# Fitting a minibinder to TusB

The binding site on sulfurtransferase complex subunit TusB poses a mixed chemical problem: aromatic and aliphatic side chains sit among charged groups and exposed backbone. A binder has to cover the greasy parts without stranding the polar ones. Ours is a 91-residue minibinder that meets the site with two helices.

Target sequence: MLHTLMKSPYFIDLDTMFLMVDLNDDIIMLQDGVIFAVDENFVLTYKSYINIIYILKEDLEARGLKNINSSFKVINYIQFVQLTFKHTTQMNW

Starting binder: MSKERRKEMKAALKLLKEQLKKIDVEDFENAEAQLSSLQNIEIALRVLADALSKDDDDDDDDDEELEEINELINEVERLMPKVEKKIKKSQ

The predicted pose of the binder on its target:
């Protein structure tokens, strides 16, 4: 399953989301969801998950976000589409 | 949009078009997989459209890609009810 984060931290029940993440799942941060990448509390709390978190490059650049943890996987448009095809289902949070 | 980013967008749209062409609404044996594919294609298209609309570069080339994305979304939305109907009949 692909878990999609499109909203800023104020609108997401992260504890519920991460309880639903299974072994073969991936997470993608899109739109305002990319703000989590610079949230120090998020990065510390969910450190063990960061290596399965993808971020669309264009959404970071549009928001001027820099100096993100190197374990995040920053991807382009092509890689984003390929990621959506890897999974049969998506859940938007 | 930069030349590199534009090439990436065109390649991404080509992949989505190829997946959409594989959808055969007359093939009711795979209707659940087709619906899932249509849903994933639409989500991807809407994410790409949003990313393009927030680009500070008012390049006319962005208008061409946005028009293509909207046409593909319309096609997906036309096909979804047909596939959903077949799933209900097979249950």
């Amino acid at each position: 399953m692909l878990h999609t984060l499109m909203k800023s931290p104020y609108f997401i029940d992260l504890d519920t989301m991460f309880l639903m993440v299974d072994l073969n799942d991936d997470i993608i941060m899109l739109q305002d969801g990319v703000i989590f990448a610079v949230d120090e509390n998020f990065v510390l709390t969910y450190k063990s998950y960061i290596n399965i978190i993808y971020i669309l490059k264009e959404d970071l650049e549009a928001r001027g976000l820099k100096n993100i943890n190197s374990s995040f996987k920053v991807i382009n448009y092509i890689q984003f589409v390929q990621l959506t095809f890897k999974h049969t289902t998506q859940m938007n949070w | 949009m930069s030349k590199e980013r534009r090439k990436e967008m065109k390649a991404a749209l080509k992949l989505l078009k190829e997946q959409l062409k594989k959808i055969d609404v007359e093939d009711f044996e795979n209707a659940e997989a087709q619906l899932s594919s249509l849903q994933n294609i639409e989500i991807a298209l809407r994410v790409l459209a949003d990313a393009l609309s927030k680009d500070d570069d008012d390049d006319d080339d962005d208008d061409e890609e946005l028009e293509e994305i909207n046409e593909l979304i319309n096609e997906v939305e036309r096909l979804m009810p047909k596939v959903e109907k077949k799933i209900k009949k097979s249950q």

All structures and outcomes here are model predictions, untested by experiment. Each candidate is built from, and compared with, the best design so far. Mutated positions belong to the binder, and the residues they contact belong to the target.

## A12L, S36N, I43V, K54R

On the binder's first helix, A12 rests against Y77. On its second, S36 hydrogen-bonds to the T88 backbone, I43 touches Q90, and K54 sits near the like-charged R63. What do these mutations do to binding?

Prediction: A large reduction. No reliable pose emerges. Leucine may be too bulky for position 12, though any of the changes could contribute.

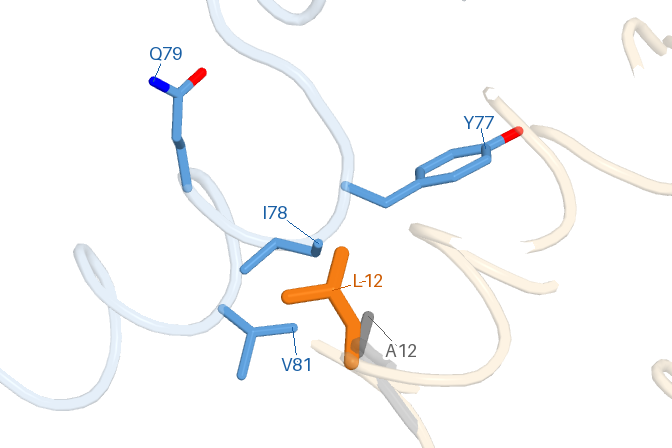
A12L overlaid on the earlier pose near target Y77 and V81, with old side chains gray, new ones orange and target residues blue. Each close-up shows one of several predicted models, with close polar atoms joined by dashes; the text counts only contacts that most of the models share.

## A12G, Q19R, S36G, L52V

A12 meets Y77, Q19 lies against F85, S36 bonds to T88, and L52 grazes Y77. Does this candidate give TusB a stronger partner?

Prediction: No, a weaker one. R19 keeps F85, but the glycines hardly reach the target and V52 loses touch. Glycine may also loosen the helices.

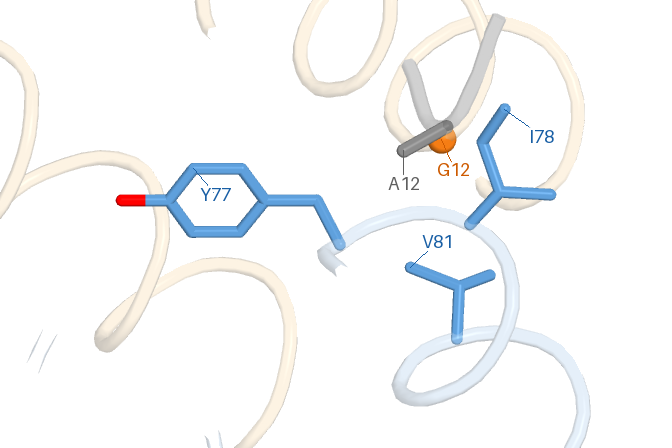
A12G beside target Y77, I78 and V81.

## M9D, A12V, L15V, Q19M

These first-helix positions follow a hydrophobic strip: M9 and A12 on Y77, L15 on V81, Q19 on F85. How does the favourability of binding change?

Prediction: It falls sharply, leaving no convincing pose. Aspartate probably suits the aromatic surface poorly, and β-branched valines are weak helix formers.

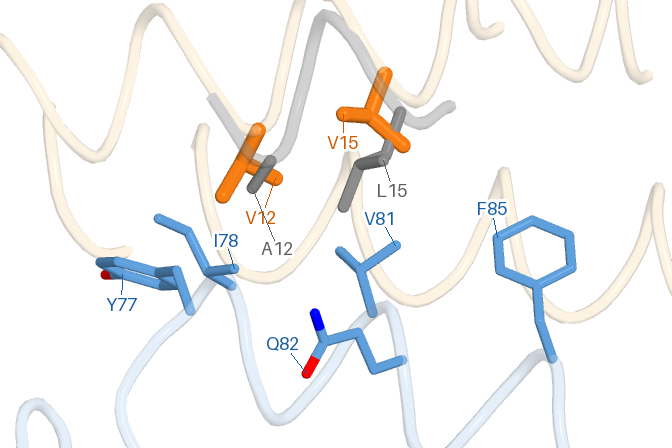
A12V and L15V with target Y77, V81 and F85.

## R5Y, E8Q, M9F, L16Y

R5 forms salt bridges with E58 and E61. E8 pairs with K57, hydrogen-bonds to N76 and touches Y77 and I78. M9 meets Y77, while L16 covers V81 and F85. What is the consequence for binding?

Prediction: Greatly reduced binding. Y5 hydrogen-bonds to E61 and Y16 to T84, and F9 keeps Y77, but Q8 retains only Y77 and the binder shifts. The new bonds apparently cannot offset lost charge pairing and added bulk.

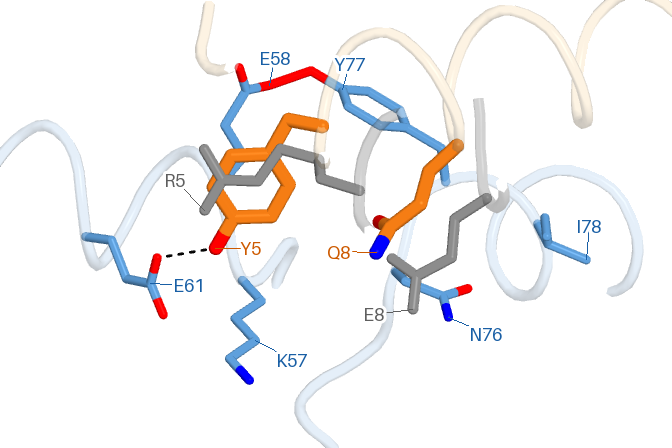
E8Q and R5Y near target K57, E58 and E61.

## R5L, A12I, S36L, A51L

R5 pairs with E58 and E61, S36 bonds to T88, and both alanines face Y77. Would the mutated complex be more or less stable?

Prediction: Much less stable, with no dependable pose. Enlarging both alanines plausibly crowds the tyrosine.

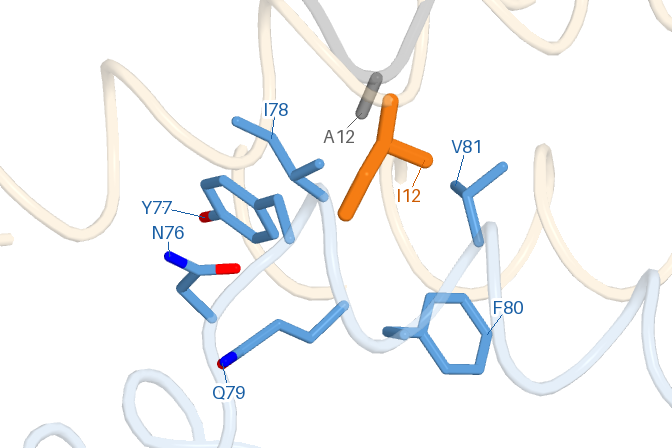
A12I superimposed on the earlier pose near target Y77 and V81.

## R5L, L15M, S36A, D50T

R5 and S36 make their polar links, L15 touches V81, and D50 meets Q31 near the acidic D59. What is the binding outcome?

Prediction: No meaningful shift. L5 still leans on E58 and Y77, M15 adds Q82, and A36 and T50 only brush the target. The R5 salt bridges and S36 hydrogen bond look dispensable, unless other changes compensate.

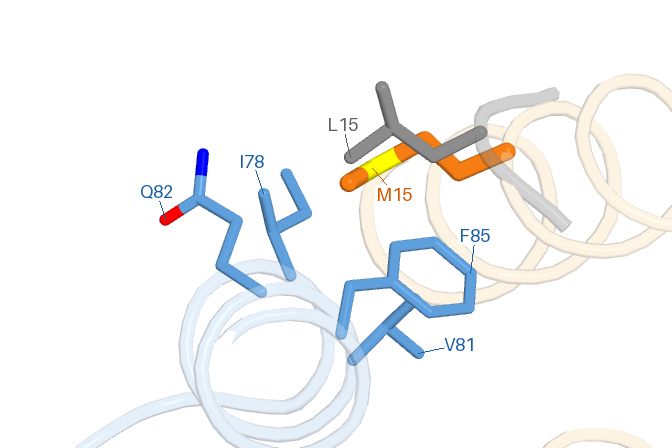
L15M among target V81, Q82 and F85.

## L15A, Q19I, N40D, I43T

L15 and Q19 cover V81 and F85. N40, on the second helix, hydrogen-bonds to Q90 and the backbone of H87 and T88, while I43 touches Q90. Is this a stronger partner?

Prediction: No, a far weaker one, without a credible pose. Alanine and threonine offer less hydrophobic surface, and aspartate may place charge against backbone carbonyls.

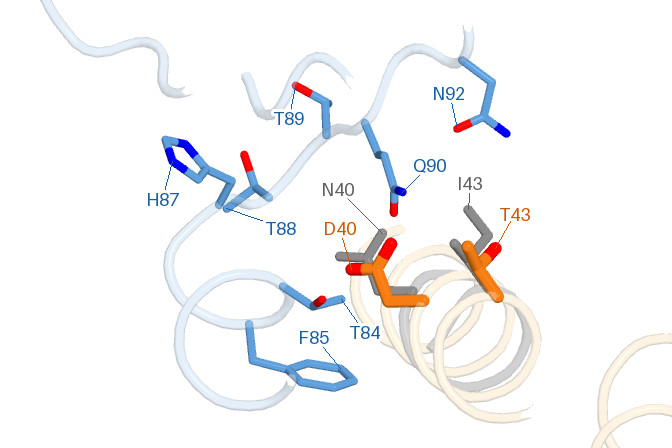
N40D and I43T near target H87, T88 and Q90.

## E8L, K54R

E8 links K57 and N76, and K54 lies near R63. Does binding become more or less favourable?

Prediction: Less favourable. L8 touches N76 and I78 without the polar links, R54 still faces a positive charge, and the binder's R5 loses its salt bridges. Disturbing this polar cluster is the likely cost.

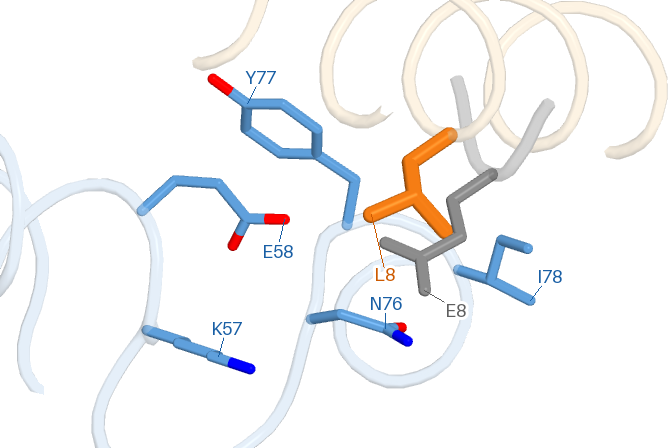
E8L near target K57, N76 and I78.

## E8Y, L48M

E8 sits at the polar end of the strip, by K57 and N76. L48, on the second helix, spans Y77 and F80. What follows for binding?

Prediction: Reduced binding. Y8 lies against N76, Y77 and I78 but has no salt bridge, and M48 loses F80. Either loss could matter.

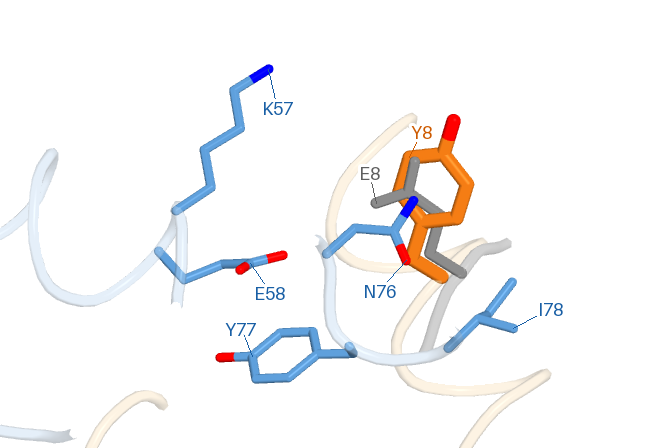
E8Y beside target N76, Y77 and I78.

## S36D, N40F, L48M, D50F

S36 and N40 bond to the target loop around T88, L48 spans Y77 and F80, and D50 meets Q31. Does the complex gain or lose stability?

Prediction: It loses stability. F40 reaches L2, T84 and Q90, but D36 makes only glancing contact, F50 makes no lasting contact, and M48 again misses F80. These losses may mask any benefit at position 40.

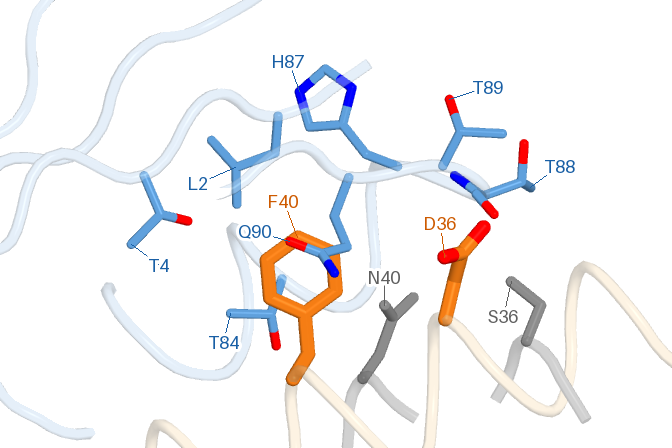
N40F and S36D near target L2, T84, T88 and Q90.

## E8I, K54A

E8 pairs with K57, whereas K54 faces the like charge of R63. How does binding fare?

Prediction: A large reduction. I8 keeps the packing but not the polar bonds, and A54 leaves the interface. Removing a repulsion apparently cannot make up for replacing E8.

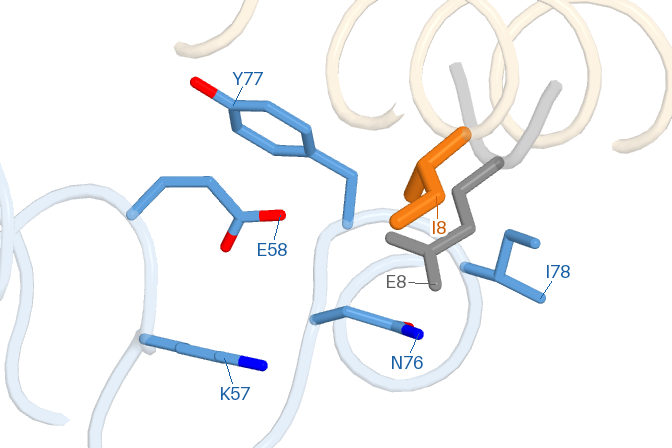
E8I near target K57, N76 and I78.

## L15E, L16R, I43E, K54L

The two leucines cover V81 and F85, I43 touches Q90, and K54 neighbours R63. Does TusB get a stronger partner?

Prediction: No, a much weaker one, with no trustworthy pose. Burying charges where hydrophobic side chains sat probably costs too much desolvation energy.

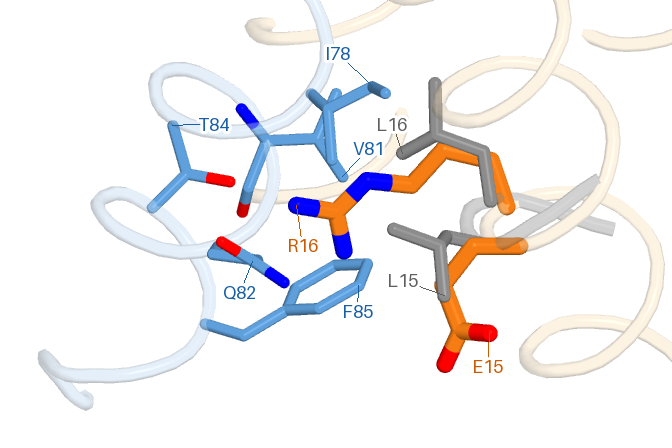
L16R and L15E overlaid on the earlier pose near target V81 and F85.

## Q19V, K54Q

Q19 lies against F85, and K54 sits close to R63. Which way does the favourability of binding move?

Prediction: It goes down. V19 keeps F85 and Q54 hydrogen-bonds to R63, although the binder's R5 slips off Y77. The contacts do not clearly explain the decline.

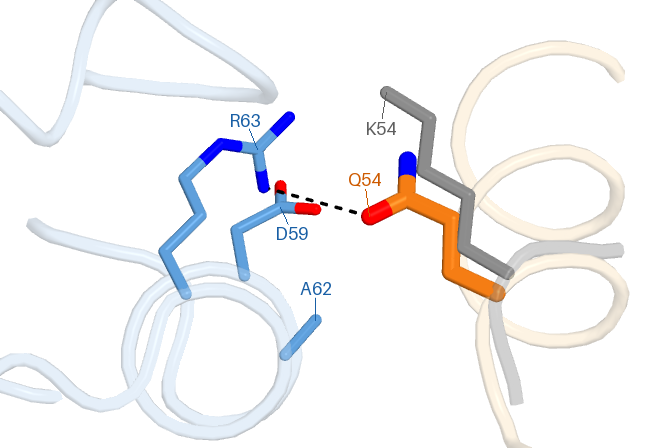
K54Q near target D59, A62 and R63.

## E8Q, L15F, S36N, A51R

E8 pairs with K57, L15 touches V81, S36 bonds to T88, and A51 faces Y77. What is the net effect?

Prediction: Greatly reduced binding, and no reliable pose. A long, charged arginine may not fit beside Y77, and replacing E8 is another suspect.

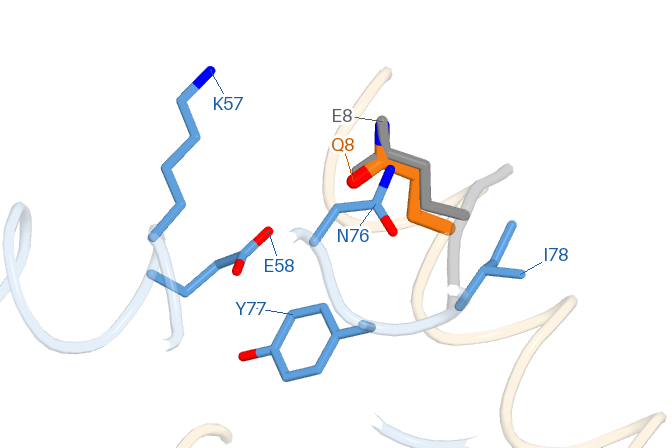
E8Q beside target K57, E58 and N76.

## R5V, A11V, Q19E, L48V

R5 pairs with E58 and E61, A11 touches I78, Q19 meets F85, and L48 spans Y77 and F80. Is the resulting complex more or less stable?

Prediction: Less stable. V5, V11 and E19 keep their packing partners, but V48 loses F80 and only skims Y77. Shortening position 48 is a plausible cause.

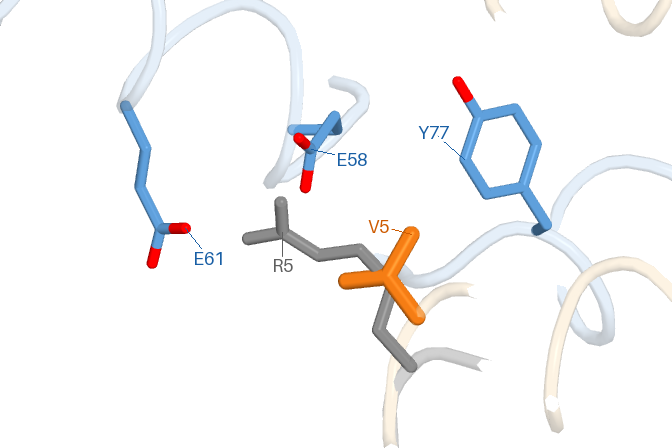
R5V near target E58, E61 and Y77.

## S36G, N40L

S36 hydrogen-bonds to the T88 backbone, and N40 to Q90 and the backbone of H87 and T88. What is the outcome for binding?

Prediction: An improvement, and both mutations carry forward. G36 scarcely touches T88, while L40 nestles among L2, T84, H87, T88 and Q90. The binder's A12 also gains V81, and L15 gains F85. Hydrophobic packing seems to outweigh the lost hydrogen bonds, though neither mutation is tested alone.

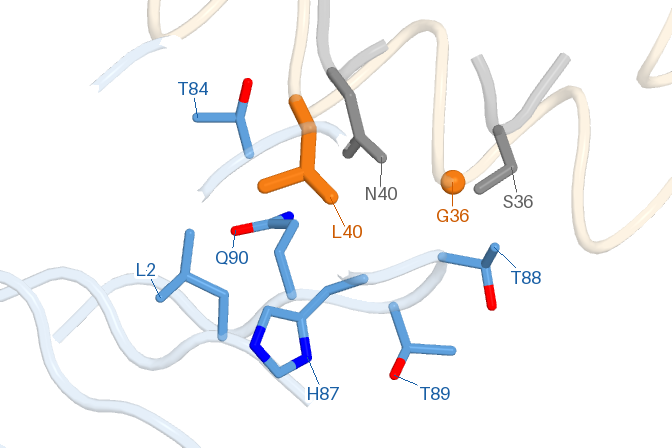
N40L and S36G with target L2, T84, H87, T88 and Q90.

## R5V, S37R, I43M, D57S

In the updated design, R5 touches E58 and Y77 without salt bridges. S37 grazes H87 and T88, I43 meets Q90, and D57, in a binder loop, has no lasting contact. Is this candidate a stronger partner?

Prediction: Yes, and all four mutations carry forward. R37 lies against F85 and hydrogen-bonds to the backbone of T84, F85 and H87, plausibly capping the end of the target helix. Flexible M43 reaches M6 and F80 as well as Q90. V5 preserves the packing, and S57 stays clear. The new second-helix contacts are the likeliest, though unisolated, source of the gain.

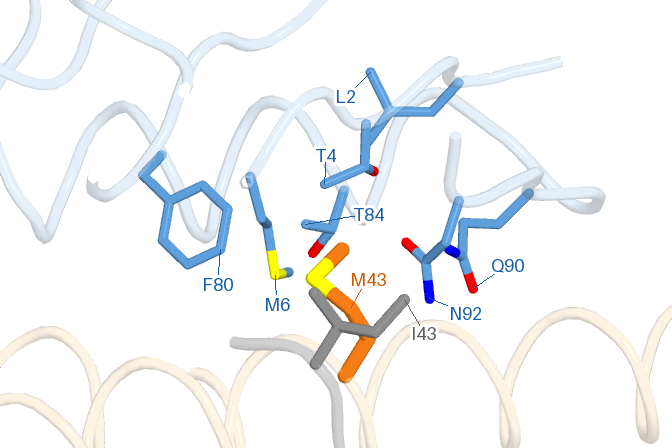
I43M among target M6, F80 and Q90.

## M9K, L48F

M9 and L48 now both rest on Y77, from different helices. How is the favourability of binding affected?

Prediction: It drops. K9 keeps Y77 and F48 adds V81, so lost contact is not the explanation. Charge or bulk beside the tyrosine may be responsible.

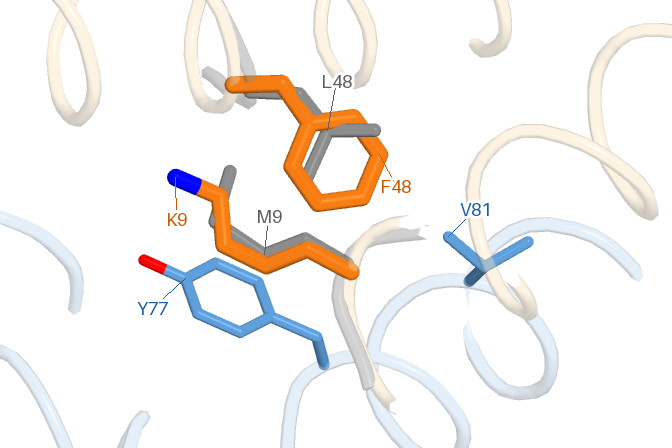
L48F and M9K near target Y77 and V81.

## E8K, L15T, M43K, L48P

E8 now touches N76 and I78, L15 covers V81 and F85, M43 reaches M6, F80 and Q90, and L48 meets Y77. What happens to binding?

Prediction: Greatly reduced binding, with no convincing pose. Proline probably disrupts the second helix, while lysine brings charge to the hydrophobic patch by F80.

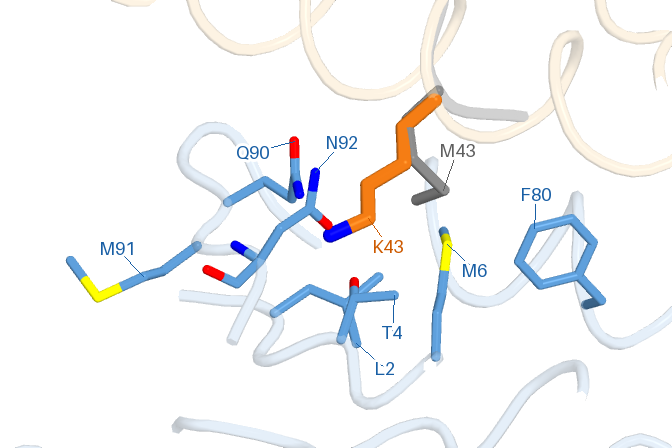
M43K superimposed on the earlier pose near target M6, F80 and Q90.

## The resulting design

The best design overall carries R5V, S36G, S37R, N40L, I43M and D57S. It has a confidently modelled interface and is predicted to bind far better than the starting binder.

Final binder: MSKEVRKEMKAALKLLKEQLKKIDVEDFENAEAQLGRLQLIEMALRVLADALSKDDSDDDDDDEELEEINELINEVERLMPKVEKKIKKSQ

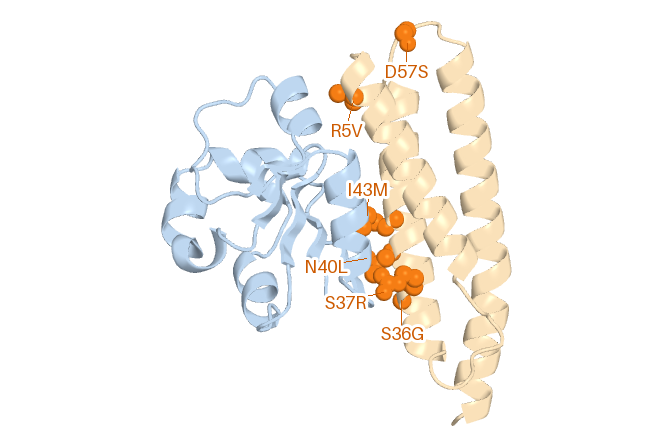
The final complex, with TusB pale blue, the binder pale orange and mutated side chains as orange spheres.

## What TusB wants from a binder

The predictions favor close hydrophobic packing along the target's Y77, I78, F80, V81 and F85. On the binder, that means small alanines at 12 and 51 and nonpolar side chains such as M9, L15, L16, V47 and L48. Glutamate is preferred at 8, where every replacement belongs to a candidate with weaker predicted binding, while position 5 can do without its charge.

On the second helix, they favor leucine at 40 reaching the target's L2 and T84, methionine at 43 reaching M6 and F80, and arginine at 37 donating hydrogen bonds to exposed backbone.

They disfavor crowding the target's Y77, putting charges at the hydrophobic positions, and replacing the binder's L48. Because the mutations come in groups, these preferences are inferences about individual positions.